Student: The target is a DUF4326 domain-containing protein from Rhodobacterales: MTPRRIHWTRFEGKLPAGAKSIARPSRWGNPFRIGDPHPDHGHPMTRDDVVDLFADWIGRPEQQALRSLARPALAGHDLACSCPDGARCHGDGWLALLAAPDDGA

The starting binder is a nanobody: QVQLQQSGGGLVQAGGSLRLSCAASGRTDSIYDMGWFRQAPGKEREFVGGIDWYEDDTTYADSVRGRFTISRDDAKATVYLQMNSLKPEDTAVYYCATPWIPEGGDPDDFYFIWGQGTQVTVSS

Computed backbone of the complex, before any changes:
Amino acid sequence: MTPRRIHWTRFEGKLPAGAKSIARPSRWGNPFRIGDPHPDHGHPMTRDDVVDLFADWIGRPEQQALRSLARPALAGHDLACSCPDGARCHGDGWLALLAAPDDGA
Amino acid sequence: QVQLQQSGGGLVQAGGSLRLSCAASGRTDSIYDMGWFRQAPGKEREFVGGIDWYEDDTTYADSVRGRFTISRDDAKATVYLQMNSLKPEDTAVYYCATPWIPEGGDPDDFYFIWGQGTQVTVSS
Repeated sequence: MTPRRIHWTRFEGKLPAGAKSIARPSRWGNPFRIGDPHPDHGHPMTRDDVVDLFADWIGRPEQQALRSLARPALAGHDLACSCPDGARCHGDGWLALLAAPDDGA
Repeated sequence: QVQLQQSGGGLVQAGGSLRLSCAASGRTDSIYDMGWFRQAPGKEREFVGGIDWYEDDTTYADSVRGRFTISRDDAKATVYLQMNSLKPEDTAVYYCATPWIPEGGDPDDFYFIWGQGTQVTVSS
């Protein structure tokens, strides 16, 4: 089974069985917000910006503890957020990370 | 603590438009989603639509898709429901809501904080 990023909001009822929410305020949420100033360039961030920044951020050494917590909690689960199907999402970054071999496994 | 104060509503003829507001106060930095529900007399409360505060995504129930639009004003911590092409079956008390998840809690372990409700009546 290959985990997917799926659309779900808390307004739509129970989370689908076997899925985990990665929407804020979950610790798996994207710290970068669409419309906030880009940390390097100052312009209001787009969806592409916040997704790219998340992918870089989650891979940094400072996030090692978060990644270690994420693997047992999220690996093997569909990841749910409010993004429409087909839209780029920080969940893409989690799925890529969790598909890679665990360096401590 | 978050509190939700609603405004707008009223009586409108079929085909008309109305805009509802939901203003948050208190711990507004703890708001991540805001949504609208409605309840007609003798019926269950039903989801109308919602908006994610960070990803700016909107979701709508099929019965209102294309007629209702949700927007937000981040500076005022306020969400709007623009209702166009209103029908008598849209008559209901409308409630805004935000899910509350205790800090460090399971995202699946939430409860809604509700606004006080706003009557919308659509005459034929």

Where do they meet?

Tutor: With each chain numbered sequentially, not by an antibody scheme, the site is mostly target loops. Target Phe11 lies against binder Asp33, Phe37, Phe47, Pro99 and Phe112. The target also presents positively charged Arg10, Arg24, Arg33 and, on a helix, Arg47. Every structure and binding effect here is computed, not measured.

Student: What are A97Y and F112W together likely to do to binding?

Tutor: Likely diminish it, so the start remains the current lead. In CDR3, Phe112 rests against target Phe11 and Ala97 grazes it. Two larger side chains may crowd that spot, but the design cannot be placed reliably enough to tell.

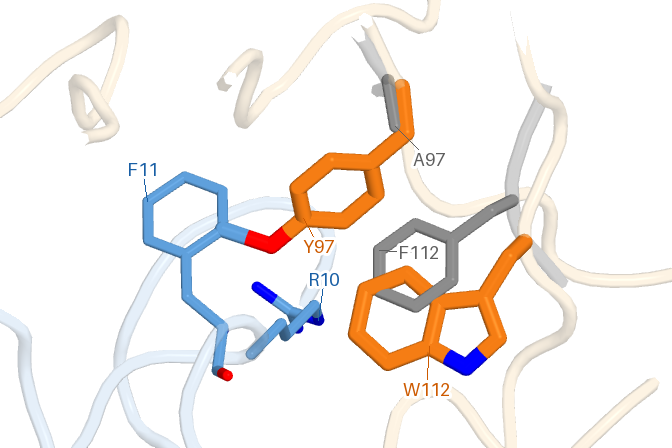
A97Y and F112W near target Arg10 and Phe11, with old side chains gray, new ones orange and target residues blue. Throughout, dashed lines are the polar contacts of just the one model drawn; the text counts only contacts that most of the models share.

Student: In which direction do W53L and F110Y push binding?

Tutor: Upward, by prediction, and both are kept. In CDR2, Trp53 hardly reaches target Arg33, whereas Leu53 hydrogen-bonds to it through its own backbone. In CDR3, Tyr110 keeps the ring against target Arg10 and adds a hydrogen bond to that residue's backbone. This design cannot separate their contributions.

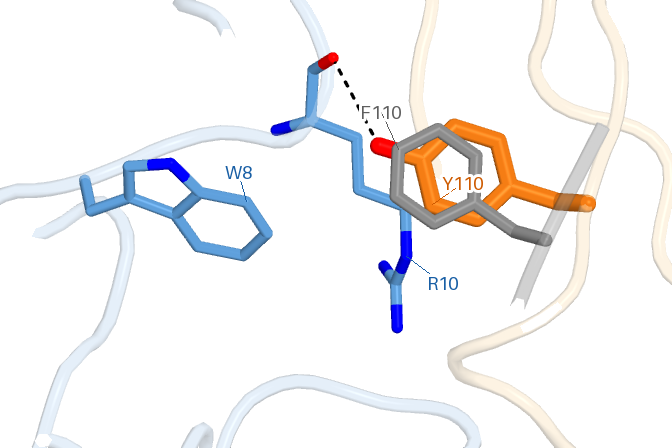
F110Y beside target Trp8 and Arg10.

Student: Does the E55Y design outperform the current lead at binding?

Tutor: Yes, by a large predicted margin, and it takes over. Glu55 in CDR2 hydrogen-bonds to target His90 and, through its backbone, Arg47. Tyr55 hydrogen-bonds to target Asn30 and His90 while nestling against both, plus Val50 and Cys83. Its ring probably fills a partly nonpolar pocket while its hydroxyl satisfies polar partners.

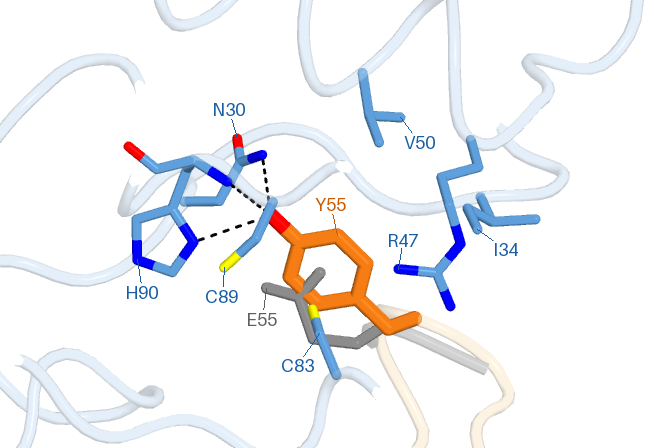
E55Y among target Asn30, Val50, Cys83 and His90.

Student: What's P99E likely to do to binding?

Tutor: Likely weaken it, so Pro99 stays. This CDR3 proline lies against target Arg10 and Phe11. Glutamate keeps both contacts, reaches target Pro25 and forms a salt bridge with Arg10. Losing proline's rigidity or partly burying a charge may cost more than that returns.

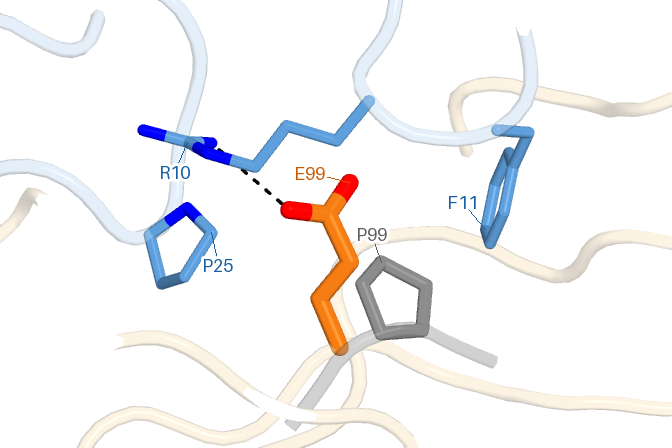
P99E near target Arg10, Phe11 and Pro25.

Student: Which way does D52Y push binding?

Tutor: Nowhere much in the prediction, so Asp52 stays. This CDR2 aspartate hydrogen-bonds to target Ser82. Tyrosine instead leans on target Ala23 and Ser82 and bonds to the backbone of Arg24, while binder Leu53 loses its hydrogen bond. The gains and losses seem to cancel.

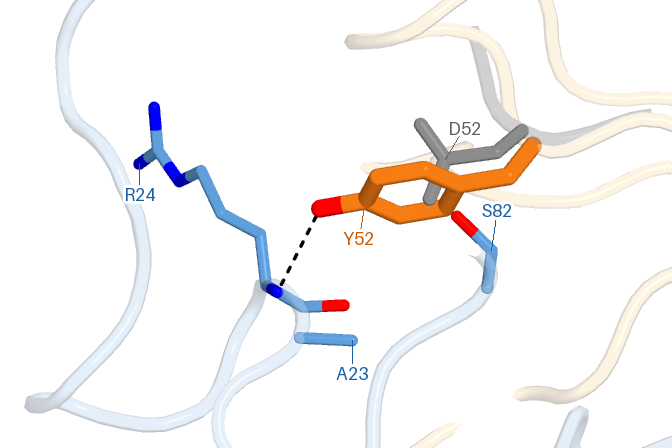
D52Y beside target Ala23, Arg24 and Ser82.

Student: Does Y54D outperform the current lead?

Tutor: Yes, it is predicted to bind better, and it is carried forward. Tyr54 in CDR2 lies against target Arg24 and Arg33. Aspartate forms a salt bridge with Arg24, keeping the Arg33 contact and a backbone hydrogen bond with target Ile34. A negative charge apparently suits these arginines better than a ring.

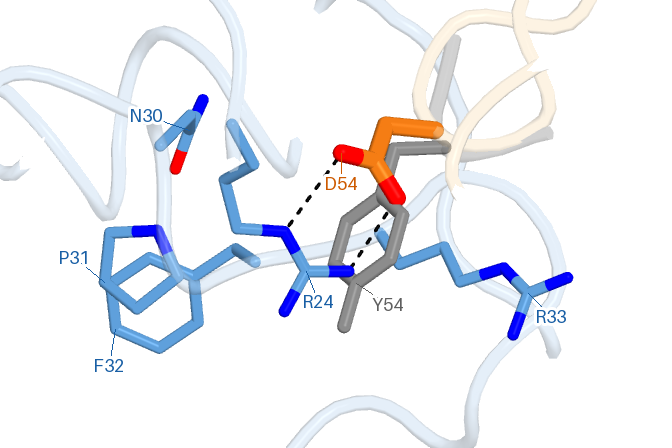
Y54D near target Arg24 and Arg33.

Student: What are Y32M and L53E likely to do to binding?

Tutor: Likely diminish it greatly, so neither is kept. Tyr32 in CDR1 covers target Arg24 and Pro25, but methionine holds only Pro25. Glu53 gains salt bridges to target Arg24 and Arg33, yet binder Asp54 loses its backbone bond with target Ile34. The extra charge may distort CDR2, though either swap could be responsible.

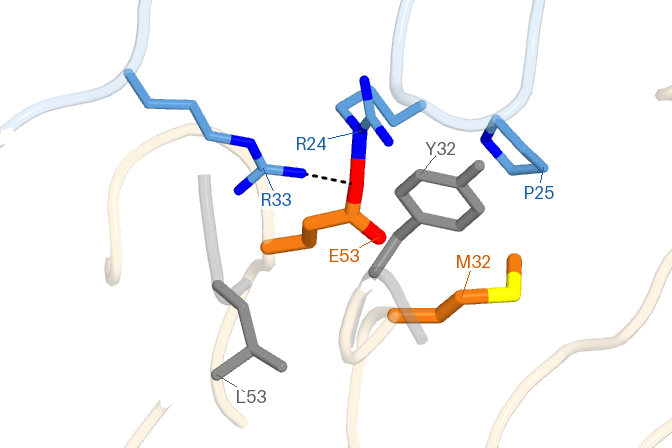
Y32M and L53E near target Arg24, Pro25 and Arg33.

Student: In which direction do D54W and D57R push binding?

Tutor: Downward, as modelled, and both are dropped. Trp54 adds hydrogen bonds to the target backbone but gives up the salt bridge with target Arg24. Asp57, also in CDR2, pairs with target Arg47 and hydrogen-bonds to Ser82 and Cys83; arginine loses those bonds and sets like charges together. Both swaps remove a charge pair, which plausibly explains the decline.

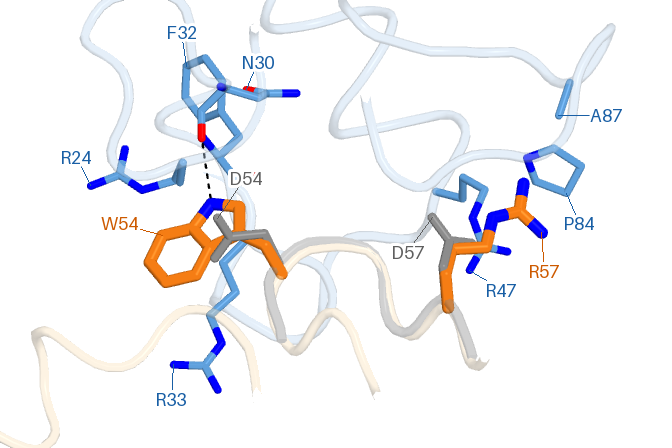
D54W and D57R near target Arg24, Phe32, Arg33 and Arg47.

Student: Does Y111E outperform the current lead?

Tutor: No, they are predicted to perform alike, and Tyr111 stays. Neither residue at this CDR3 position keeps a lasting contact with the target, which probably explains the tolerance.

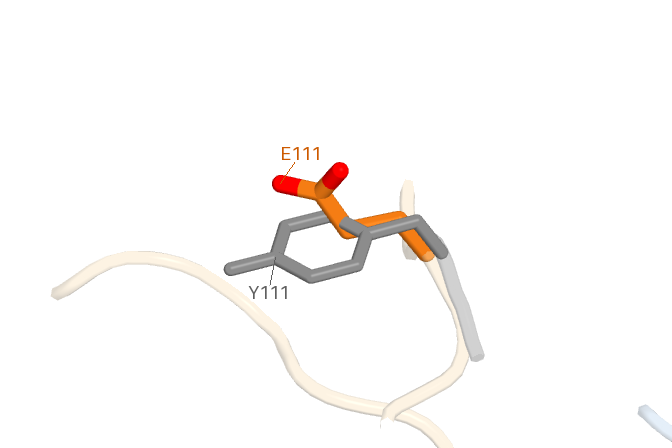
Y111E, with no target residue close enough to draw.

Student: What are Y55L and D56G likely to do to binding?

Tutor: Likely reduce it sharply, so the lead stands. Leu55 only brushes the target, losing tyrosine's hydrogen bonds to target Asn30 and His90 and its close fit. Binder position 56 has no stable contact either way. I suspect the lost tyrosine, but glycine could also loosen CDR2.

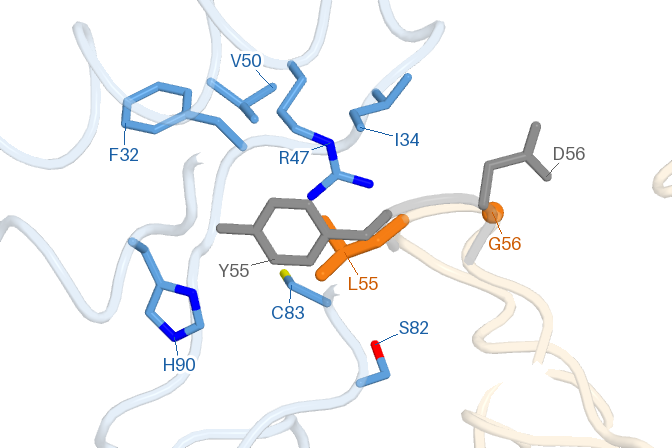
Y55L and D56G near target Val50, Cys83 and His90.

Student: Which way does the reversal L53W push binding?

Tutor: Downward, by prediction, so Leu53 stays. Tryptophan loses the backbone hydrogen bond to target Arg33, and binder Tyr55 no longer rests on target His90. This isolates a benefit from leucine, perhaps because it lets the loop settle against the target.

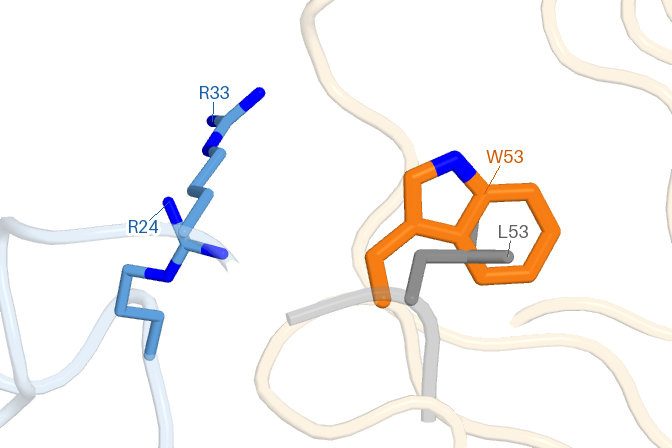
L53W near target Arg24 and Arg33.

Student: Does D33E bind better than the current lead?

Tutor: No, the predictions are about level, so Asp33 stays. In CDR1 it touches target Phe11. The longer glutamate also reaches target Arg10 with a salt bridge and a hydrogen bond. The cost of ordering and dehydrating it may offset those gains.

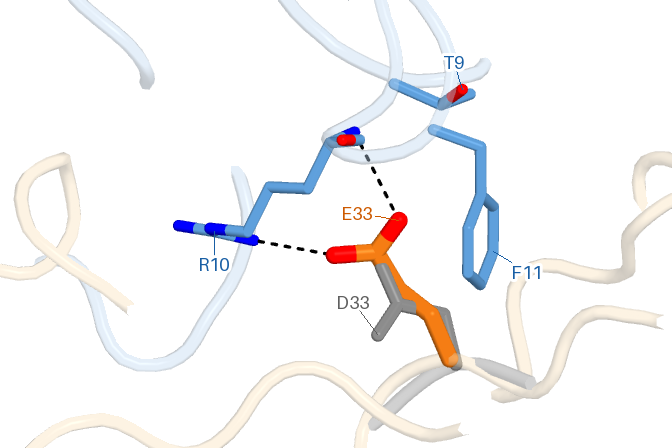
D33E beside target Thr9, Arg10 and Phe11.

Student: What's M34L likely to do to binding?

Tutor: Likely nothing, and it isn't kept. Methionine and leucine are both nonpolar, and at this CDR1 position each only skims target Phe11.

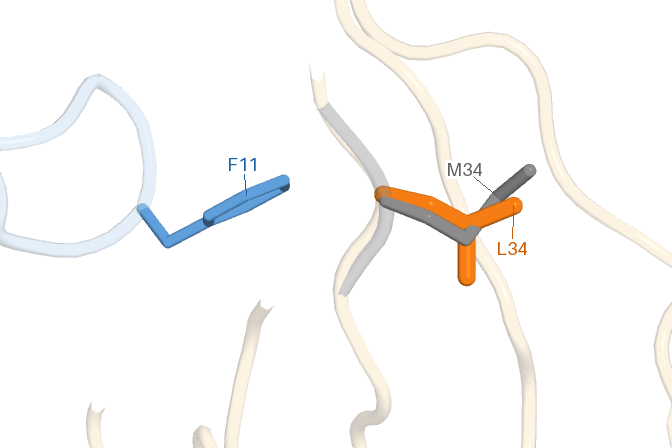
M34L near target Phe11.

Student: In which direction do Y32F and G35S push binding?

Tutor: Downward in the model, so neither is adopted. Phe32 keeps tyrosine's contacts with target Arg24 and Pro25. Ser35 in CDR1 presses on target Phe11, which glycine scarcely meets, and binder Pro99 loses its contact with that ring. Even a small side chain may crowd this spot.

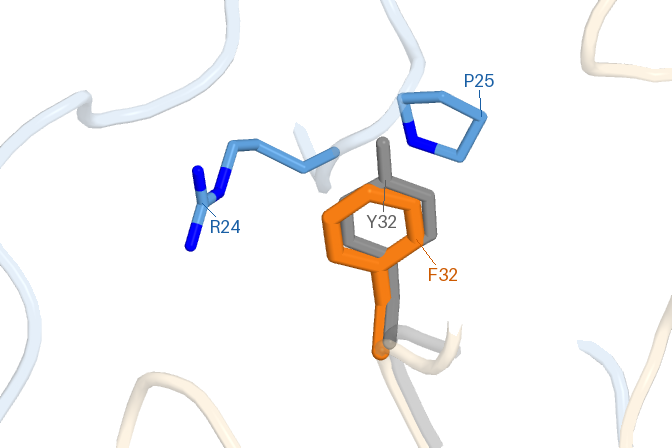
Y32F beside target Arg24 and Pro25.

Student: Does W100Y outperform the current lead?

Tutor: No, expected binding is about the same, and Trp100 stays. Although its CDR3 neighbors touch the target, neither ring here does so consistently.

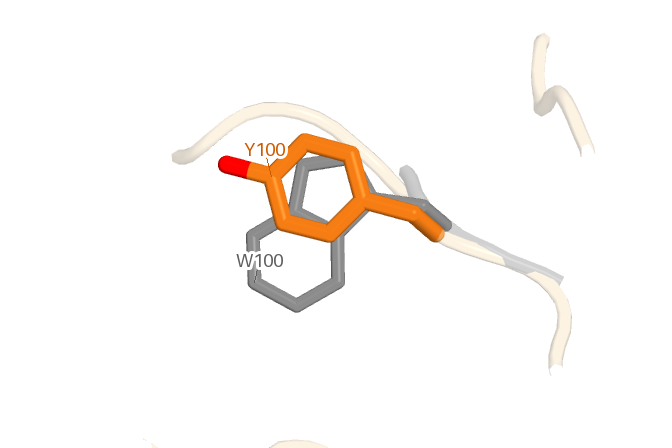
W100Y, with no target residue near enough to show.

Student: What's Y32F alone likely to do to binding?

Tutor: Likely nothing, so Tyr32 stays. Either ring covers target Arg24 and Pro25, suggesting the hydroxyl is dispensable. That points to G35S as the liability in the earlier pair.

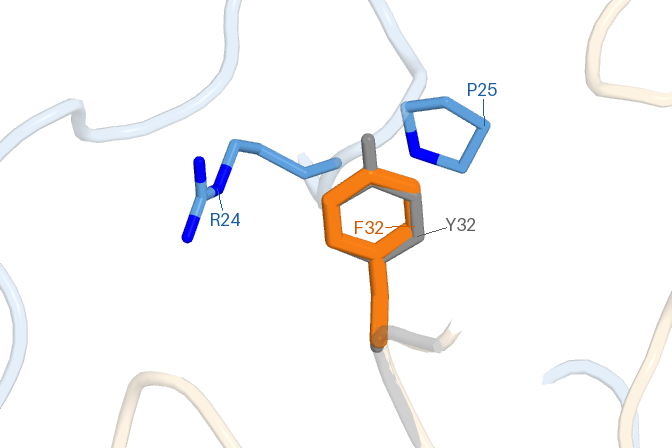
Y32F against target Arg24 and Pro25.

Student: Which way do the reversals Y55E and Y110F push binding?

Tutor: Steeply downward, by prediction, so both tyrosines stay. Glu55 forms a salt bridge with target Arg47 but loses the contacts with target Asn30, Val50 and His90. Phe110 still lies on target Arg10, without the hydrogen bond. The earlier single swap suggests position 55 matters most, while the share of position 110 is unresolved.

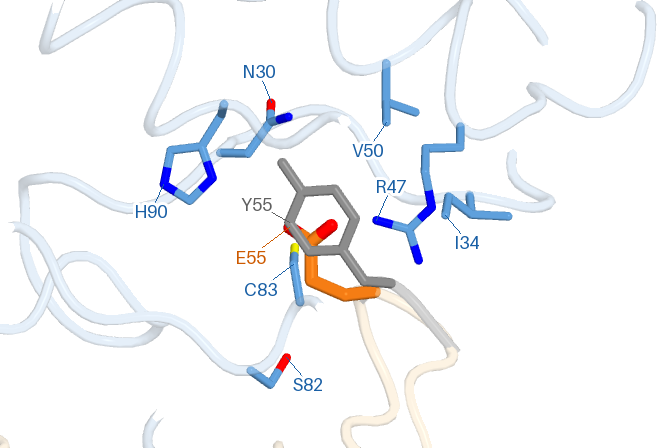
Y55E among target Asn30, Arg47, Val50 and His90.

Student: Does Y32M alone outperform the current lead?

Tutor: No, it is predicted to underperform and is dropped. Methionine still touches target Arg24 and Pro25, so those contacts don't explain it, though binder Asp74 loses its salt bridge to target Arg33. Since phenylalanine is tolerated, a flat, rigid ring probably fits best.

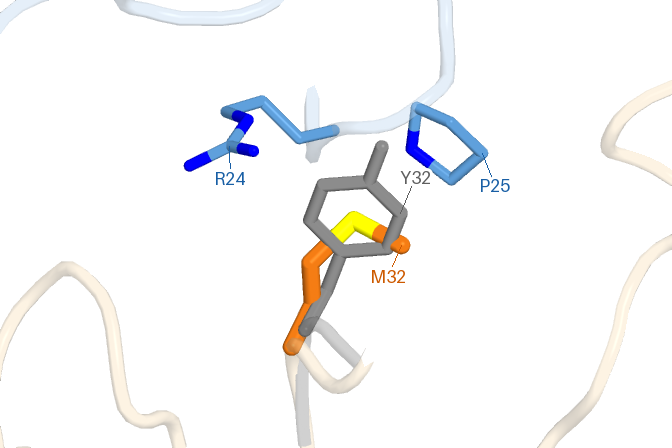
Y32M beside target Arg24 and Pro25.

Student: Which design is best overall?

Tutor: The one carrying W53L, Y54D, E55Y and F110Y. It has a confidently modelled interface and is predicted to bind far better than the start: QVQLQQSGGGLVQAGGSLRLSCAASGRTDSIYDMGWFRQAPGKEREFVGGIDLDYDDTTYADSVRGRFTISRDDAKATVYLQMNSLKPEDTAVYYCATPWIPEGGDPDDYYFIWGQGTQVTVSS

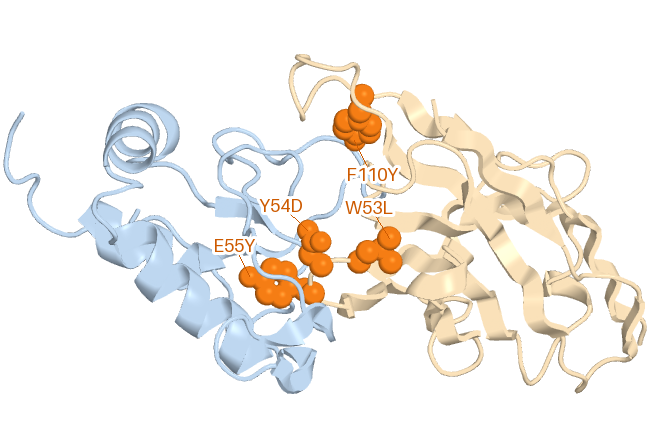
The final complex, with the target pale blue, the binder pale orange and side chains that differ from the start as orange spheres.

Student: So what does this target want from a binder?

Tutor: The predictions favor a CDR2 anchored by Tyr55, a ring that can also hydrogen-bond, among target Asn30, Val50, Cys83 and His90. Around it, they favor Leu53 and aspartates at 54 and 57, facing target Arg24 and Arg47. They also favor an aromatic residue at binder position 32 and proline at 99. Binder Tyr110 hydrogen-bonds to target Arg10, though its separate benefit is untested.

They argue against methionine at 32 and tryptophan at 53 and, less certainly because the swaps come in pairs, against crowding target Phe11 or putting a positive charge beside target Arg47. Extra salt bridges are no guarantee: designs with glutamate at binder positions 33, 53 or 99 gain them without improving predicted binding.